The target is a putative aspartyl protease from Armatimonas, possibly a single domain of it.

Target sequence: MTALRLESGLLFVSLKLRFAGREEMVYGALLDTGSASTVITAHVADRLGIEPASTDSLRRLQGIGGAEWVYTKQIESLQVGLLFLNLPEIEVSGSDYGFGIEAILGTDFLLSVGAVLDLRNLTISAL

Starting binder, a nanobody (residues numbered sequentially): DVQLQASGGGSVQAGGSLRLSCVASQNISSMLFLGWYRQVPGSQRERVALIFVEYITYAGSVEGRFTISRDNAKNSIYLQMNNLKPEDSAVYYCRAFSDSAYWGQGTQVTVSS

Here is the predicted structure of the unmutated complex.
């Protein structure tokens, strides 16, 4: 069971990411059930030593606020409290989402781990 | 098909500065990744600096000393190298990529102690 933080009507969670022997905590992850994919900013990727390669897949994400380009990377793990994915594919954005947002936690993760969101108590857990 | 022409290398004493330039044969404003890489004999090319959309990143060994920039009007990418060290001696390559990837020819930088 992991606490969600409510800030200005938005839900935030802490992520733990591992890549190439590095581990980073990301506290500014927006929990977004409206996003199909999990995205980190290029700044977070840089801290993990993630580098774009010409062989990485490129995707254009289309949203209400416009389009952005991301590249994909397989990382060692993505974890929220006890919720854990091994070797997930994530997306890296070169865009700045604004102050406080360093990642977007999408339904690719939430569905894969069987997450339960308790908005009354502001928690995320597994079944 | 994009051709990249790198220049500005040379010999300099430690503590000195150099500015590398890279001119593209075509418009680079739509390229997602623009960067500088370097290689010493017997090693793989390593990233020195990279522009990805709005984000700029540097190798830890050059951060604070090197600055990458672009000038879309001149189809050019630059690397300002300050406080150069002998460890910075290498062949420097510019690179542009999105769906396709392009390398410039190298320009030699030699830093004497």
């Amino acid at each position: 069971m992991t606490a969600l933080r409510l800030e200005s009507g938005l839900l935030f969670v802490s992520l733990k990411l591992r890549f190439a022997g590095r581990e980073e905590m990301v506290y500014g992850a927006l929990l977004d059930t409206g996003s199909a994919s999990t995205v980190i900013t290029a700044h977070v990727a840089d801290r993990l030593g993630i580098e774009p390669a010409s062989t990485d897949s490129l995707r254009r994400l289309q949203g209400i606020g416009g389009a952005e380009w991301v590249y994909t990377k397989q990382i060692e793990s993505l974890q929220v409290g006890l919720l854990f994915l091994n070797l997930p594919e994530i997306e890296v954005s070169g865009s700045d989402y604004g102050f406080g947002i360093e990642a977007i936690l999408g339904t690719d993760f939430l569905l894969s781990v069987g997450a339960v969101l308790d908005l009354r108590n502001l928690t995320i857990s597994a079944l | 098909d994009v051709q990249l022409q790198a220049s500005g290398g040379g010999s300099v004493q430690a503590g000195g500065s150099l500015r590398l330039s890279c001119v593209a044969s075509q418009n680079i404003s739509s390229m997602l990744f623009l960067g500088w890489y370097r290689q010493v004999p017997g090693s793989q090319r390593e990233r020195v600096a990279l522009i990805f959309v709005e984000y700029i990143t540097y190798a830890g060994s050059v951060e604070g000393r090197f600055t990458i920039s672009r000038d879309n009007a001149k189809n050019s990418i630059y690397l300002q190298m300050n406080n150069l060290k002998p460890e910075d001696s290498a062949v420097y390559y510019c690179r542009a990529f999105s769906d396709s990837a392009y390398w410039g020819q190298g320009t030699q930088v030699t830093v004497s102690s």

All structures and effects are computed rather than measured, with each effect drawn from a comparison of predicted interfaces.

## Trial 1: F52S+T57R

The binder's Phe52, in CDR2, rests against target Tyr71, Val92, Ser93 and Gly94, while its Thr57 hydrogen-bonds to target Asp46. Against the target, the F52S+T57R form is predicted to perform far worse than the starting design, which remains the working design. No reliable bound arrangement emerges. Losing the aromatic ring plausibly empties an important contact patch, but the two swaps cannot be judged separately.

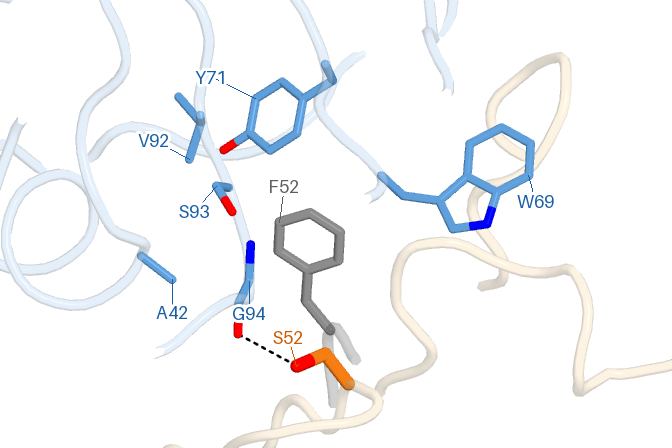
F52S is shown with target Tyr71, Val92, Ser93 and Gly94, with the old side chain in gray, the new one in orange and the target's residues in blue. Dashes in these pictures mark polar contacts in a single prediction; a bond that most other predictions lack is treated as absent in the text.

## Trial 2: F97L

Phe97, in the binder's CDR3, lies against target Ser54. Built from the working design, the F97L variant is the weaker predicted binder and is set aside. Leucine touches target Pro52, Ala53 and Ser54, and binder Arg47 gains a salt bridge to Asp46, but binder Glu54 loses its hydrogen bonds to the target backbone at Gly94 and Asp96. The smaller side chain may let the binder shift at the expense of CDR2.

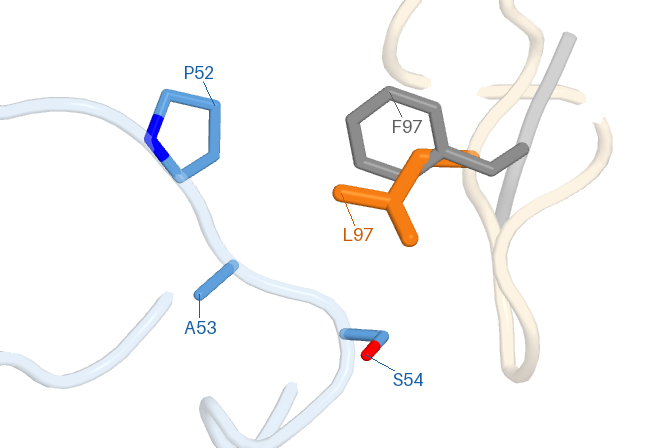
F97L is shown with target Pro52, Ala53 and Ser54.

## Trial 3: F33Y

The binder's Phe33, in CDR1, contacts target Pro52, Leu58 and Tyr71. Per the model, F33Y probably boosts affinity, and it enters the working design. Tyrosine keeps Pro52 and Tyr71, while target Leu58 leaves binder residues 32 and 33 for Phe52. In the binder's framework, Tyr37 gains a hydrogen bond to target Glu51 and Arg47 a salt bridge to target Asp46, although Thr57 loses its bond to that aspartate. The benefit seems to come from a resettled interface, since the new hydroxyl shows no bond to the target here.

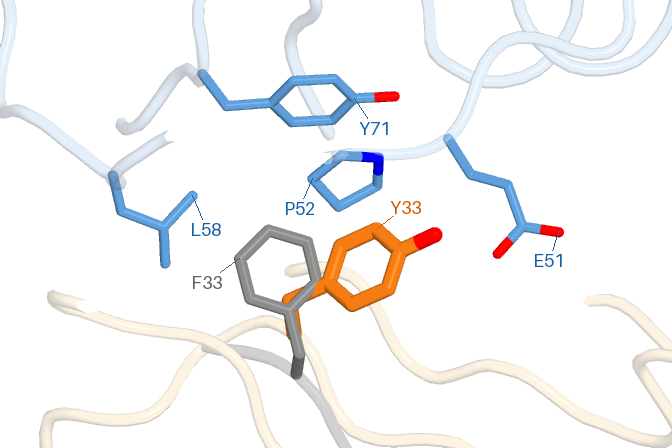
F33Y is shown with target Glu51, Pro52, Leu58 and Tyr71.

## Trial 4: Y55R

Tyr55, in the binder's CDR2, lies along the target helix at Ala42, His43 and Asp46, hydrogen-bonds to Asp46, and makes a backbone bond with Gly94. The Y55R variant is expected to bind much less avidly than the working design and is dropped. Arginine contacts only His43, forming no salt bridge with Asp46, and binder Glu54 loses its bonds to target Gly94 and Asp96. A new bond from binder Ser100 to target Ser54 does not compensate. The flat ring probably seats CDR2 in a way that a flexible, charged chain cannot.

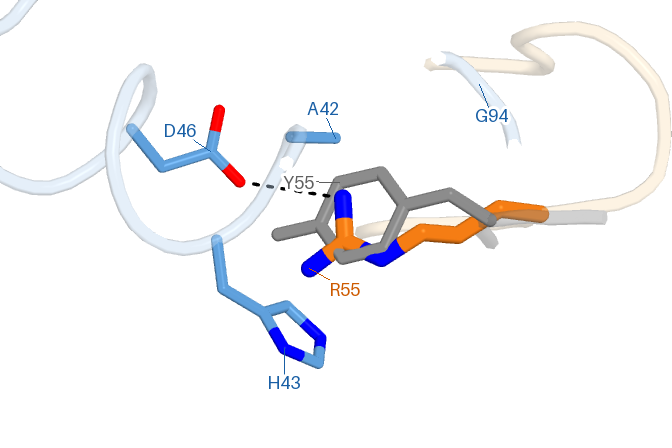
Y55R is shown with target Ala42, His43, Asp46 and Gly94.

## Trial 5: S98R

The binder's Ser98, in CDR3, forms a backbone-to-backbone hydrogen bond with target Leu58. Within the binder, the S98R change leaves predicted affinity about the same and is not kept. Arginine preserves that bond and adds no contact, which suggests that its side chain finds no partner.

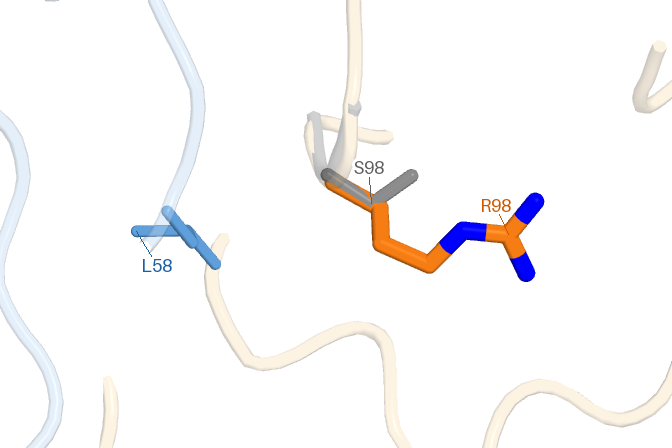
S98R is shown with target Leu58.

## Trial 6: Y55Q+F97Y

In the working design, binder Tyr55 holds the target helix and Gly94, and binder Phe97 covers target Pro52, Asp56, Ser57 and Leu58. Given Y55Q+F97Y, predicted binding drops sharply, and neither swap is kept. Gln55 touches Ala42 and Gly94 and hydrogen-bonds to His43, but loses Asp46. Tyr97 gives up Ser57 and bonds to the Asp56 backbone. The resemblance to Y55R points toward the loss of Tyr55, though F97Y may contribute.

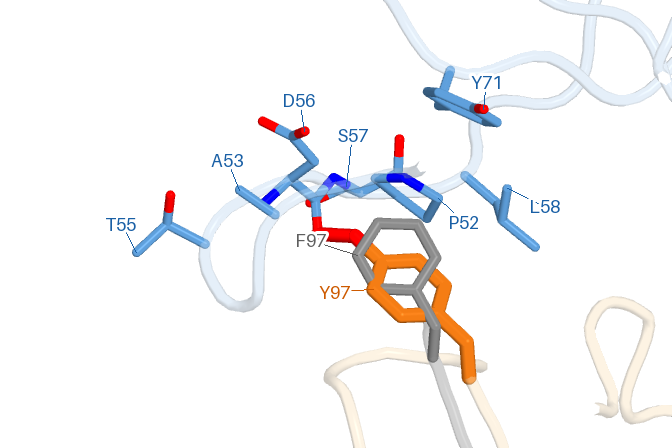
F97Y is shown with target Pro52, Asp56, Ser57 and Leu58.

## Trial 7: S98G

Binder Ser98 meets target Leu58 through a backbone hydrogen bond. Against the target, the S98G form is predicted to outperform the working design and replaces it. The same bond persists, so the contacts do not explain the gain. Glycine may let CDR3 adopt a backbone shape less accessible to serine or arginine.

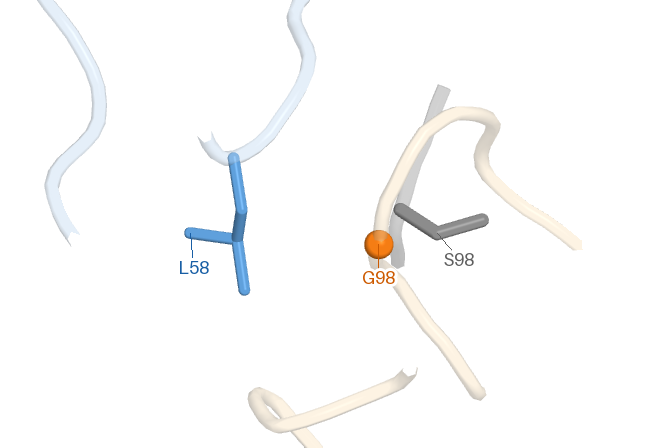
S98G is shown with target Leu58.

## Trial 8: Y33Q+F52H

The binder's Tyr33 sits against target Pro52 and Tyr71, and its Phe52 spans target Ala42, Leu58, Tyr71 and Val92 through Gly94. The Y33Q+F52H variant, made from the working design, is by far the weaker predicted binder and is discarded. The model cannot place it on the target with confidence. Both swaps put smaller, more polar groups beside Tyr71, probably weakening a shared hydrophobic patch, but this trial cannot apportion the loss.

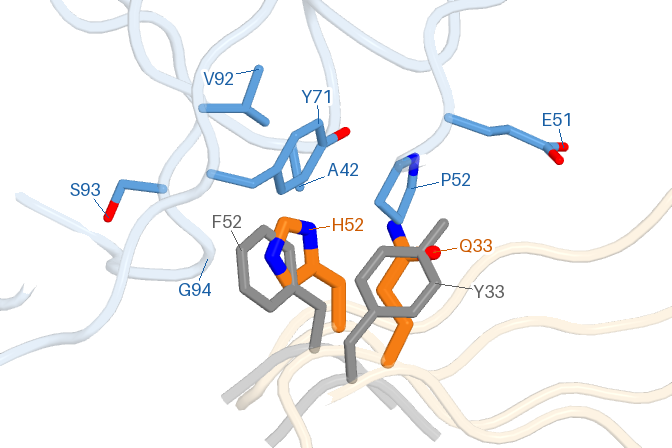
Y33Q+F52H is shown with target Pro52, Tyr71, Val92, Ser93 and Gly94.

## Trial 9: D99G

Asp99, in the binder's CDR3, only grazes target Asp56 and Ser57. According to the model, D99G probably raises affinity, and it is carried forward. Glycine itself makes little contact, but binder Tyr33 now packs against and hydrogen-bonds to target Glu51, and binder Leu32 regains target Leu58. In exchange, binder Phe52 loses Ala42 and Leu58, and binder Arg95 loses a salt bridge to Glu51. Removing a negative charge near Asp56 may help, as may a more pliable loop.

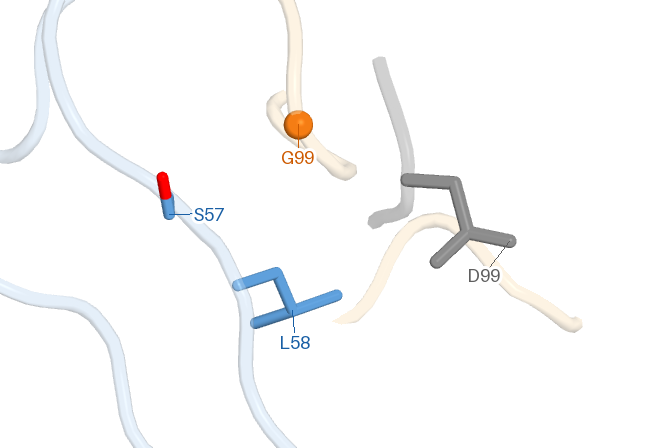
D99G is shown with target Ser57 and Leu58.

## Trial 10: F52W+F97W

Binder Phe52 contacts target Val70, Tyr71 and Val92 through Gly94, while binder Phe97 contacts target Pro52, Ala53, Asp56 and Leu58. The F52W+F97W variant is expected to bind more avidly than the working design, and both swaps are kept. Trp52 gives up Val92, adds Leu58 and Trp69, and hydrogen-bonds to the Ser93 backbone. Trp97 adds Ser57 and Tyr71 and bonds to the Ala53 backbone. Binder Val53 also reaches target Trp69. Each indole offers a broader face and an NH donor, which plausibly suits hydrophobic surfaces edged by backbone carbonyls, although neither swap is tested alone.

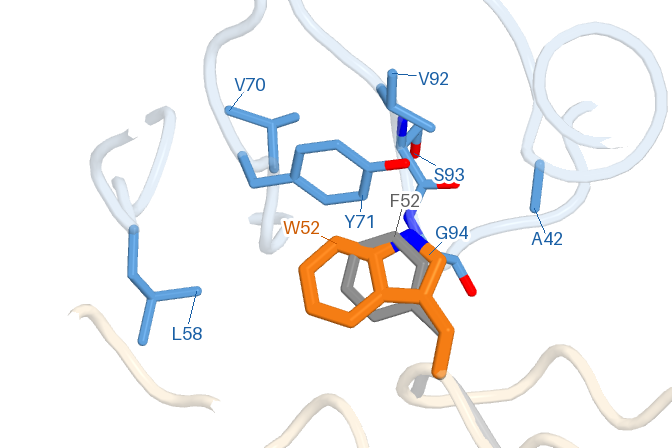
F52W is shown with target Leu58, Val70, Tyr71, Ser93 and Gly94.

## Trial 11: E54N

The binder's Glu54, in CDR2, makes a backbone-to-backbone hydrogen bond with target Gly94. The E54N change does not appreciably alter the binder's predicted affinity, so glutamate stays. Asparagine loses the bond and merely brushes Gly94. Neither that bond nor the negative charge appears essential in this design.

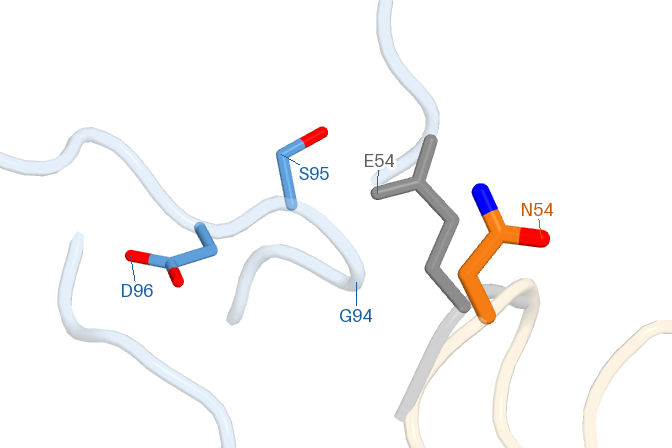
E54N is shown with target Gly94, Ser95 and Asp96.

## Trial 12: Y33S+G98L

Binder Tyr33 hydrogen-bonds to target Glu51 and packs against it, Pro52 and Tyr71, whereas binder Gly98 scarcely reaches target Leu58. With Y33S+G98L, computed binding falls steeply, and the working design is unchanged. Ser33 retains only a faint contact with Pro52, while Leu98 presses against Leu58. Binder Val53 loses target Trp69, and binder Glu54 loses its bond to target Gly94. The missing ring is a likely cause, but leucine could also restrict CDR3.

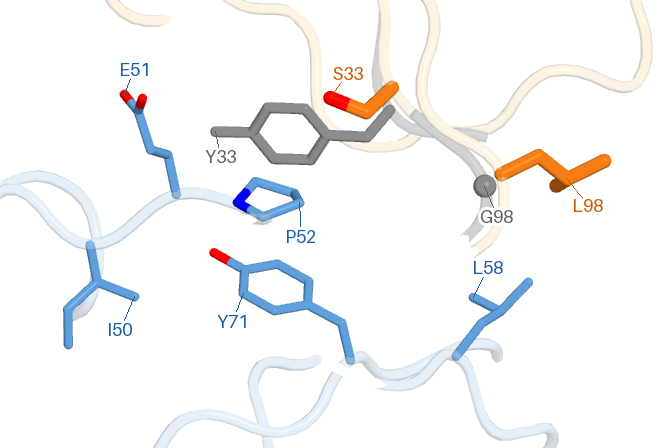
Y33S+G98L is shown with target Glu51, Pro52, Leu58 and Tyr71.

## Trial 13: A101L

Ala101, in the binder's CDR3, has marginal contact with target Ser54. Against the target, the A101L form is predicted to perform on a par with the working design and is not adopted. Leucine also just skims Ser54, suggesting that this position is too peripheral for added bulk to help.

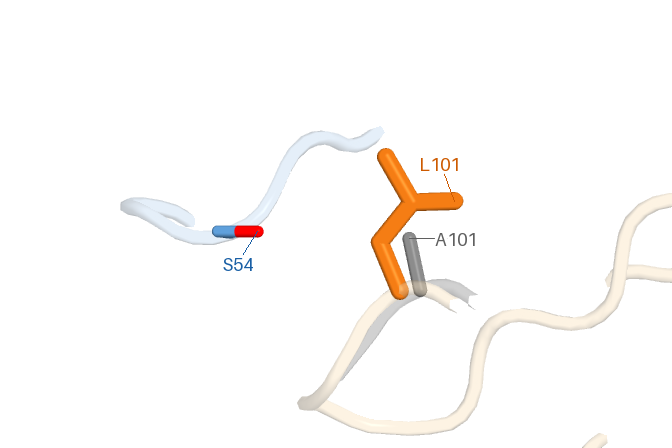
A101L is shown with target Ser54.

## Trial 14: Y33Q

The binder's Tyr33 lies against target Pro52 and Tyr71 and hydrogen-bonds to target Glu51. Derived from the working design, the Y33Q variant is a far weaker predicted binder and is not retained. No dependable bound structure is obtained. Glutamine could in principle bond to Glu51, so the ring is probably what matters most. This isolated swap also supports a role for position 33 in the losses of trials 8 and 12.

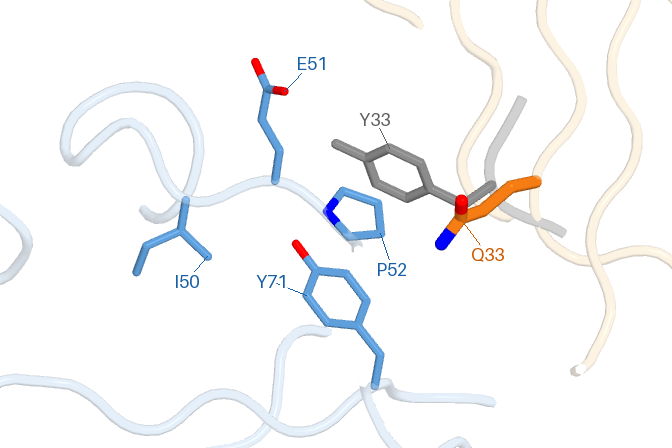
Y33Q is shown with target Glu51, Pro52 and Tyr71.

## Trial 15: L50N

Leu50, in the binder's CDR2, lightly touches target Asp46. Per the model, L50N probably lowers affinity, so leucine remains. Asparagine has no consistent target contact. Binder Thr57 moves against Asp46, but target Glu51 loses its hydrogen bond from binder Tyr33 and its salt bridge with binder Arg47, and the Glu54 bond to target Gly94 disappears. Leu50 may act mainly by supporting neighboring binder side chains.

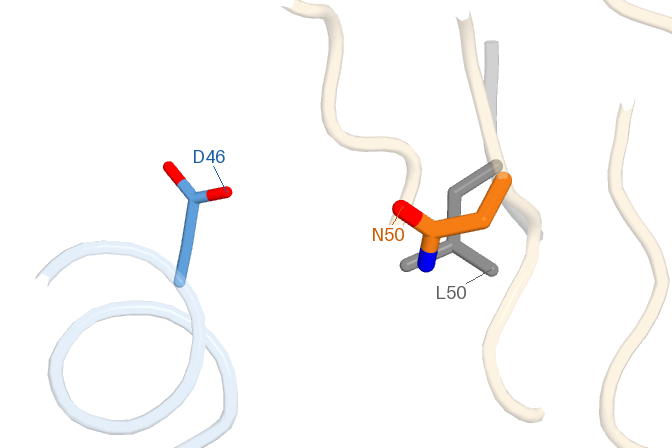
L50N is shown with target Asp46.

## Trial 16: G99L

The binder's Gly99 sits at the edge of contact with target Ala53, Ser54 and Asp56. The G99L variant is predicted to bind less avidly than the working design and is left out. Leucine only brushes target Leu58, and binder Trp97 loses its packing against target Ala53. Since both aspartate and leucine fare worse than glycine, small size or flexibility seems to matter here, beyond charge alone.

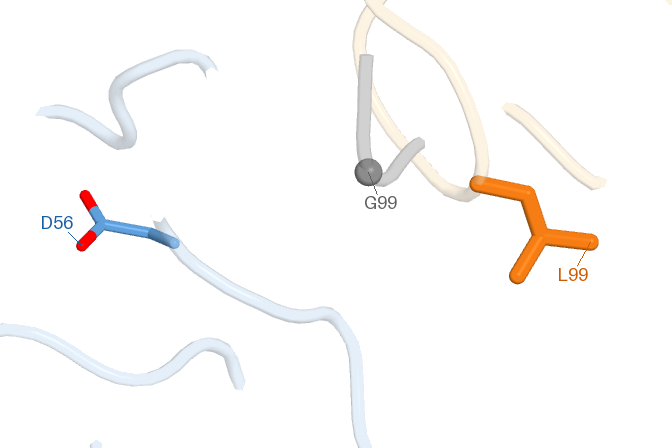
G99L is shown with target Asp56.

## The final design

The best design carries F33Y+F52W+F97W+S98G+D99G. It is predicted to bind far better than the starting design, and its interface is modelled with confidence.

Final sequence: DVQLQASGGGSVQAGGSLRLSCVASQNISSMLYLGWYRQVPGSQRERVALIWVEYITYAGSVEGRFTISRDNAKNSIYLQMNNLKPEDSAVYYCRAWGGSAYWGQGTQVTVSS

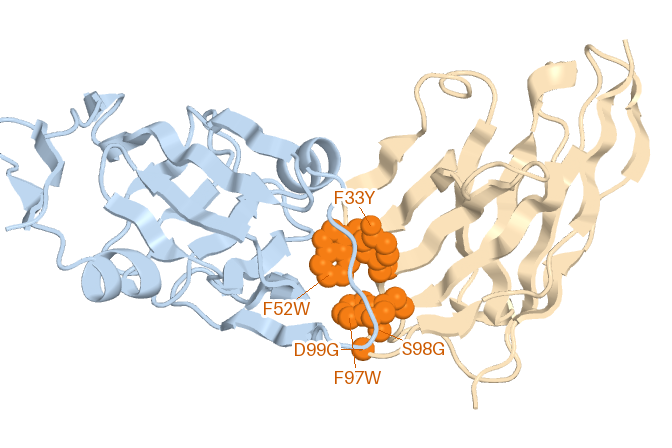
The whole final complex is shown with the target in pale blue, the binder in pale orange and the side chains that differ from the start as orange spheres.

The predictions favor a binder that surrounds target Pro52, Leu58 and Tyr71 with aromatic rings. Tyrosine is preferred at binder position 33, where it also bonds to target Glu51. Tryptophans at 52 and 97, supported as a pair, combine broad packing with hydrogen bonds to the target backbone. Binder Tyr55 suits the target helix at Ala42, His43 and Asp46, and binder Tyr37 and Arg47 supply polar partners for Glu51, with the arginine also reaching Asp46.

Around these contacts, the predictions favor glycine at binder positions 98 and 99 and retention of the hydrophobic Leu50. Positions 54 and 101 tolerate the swaps tried but gain nothing from them. The changes to avoid are smaller or nonaromatic residues at 33 and 55, probably also at 52 and 97, a polar replacement at 50, and a bulky or acidic side chain at 99.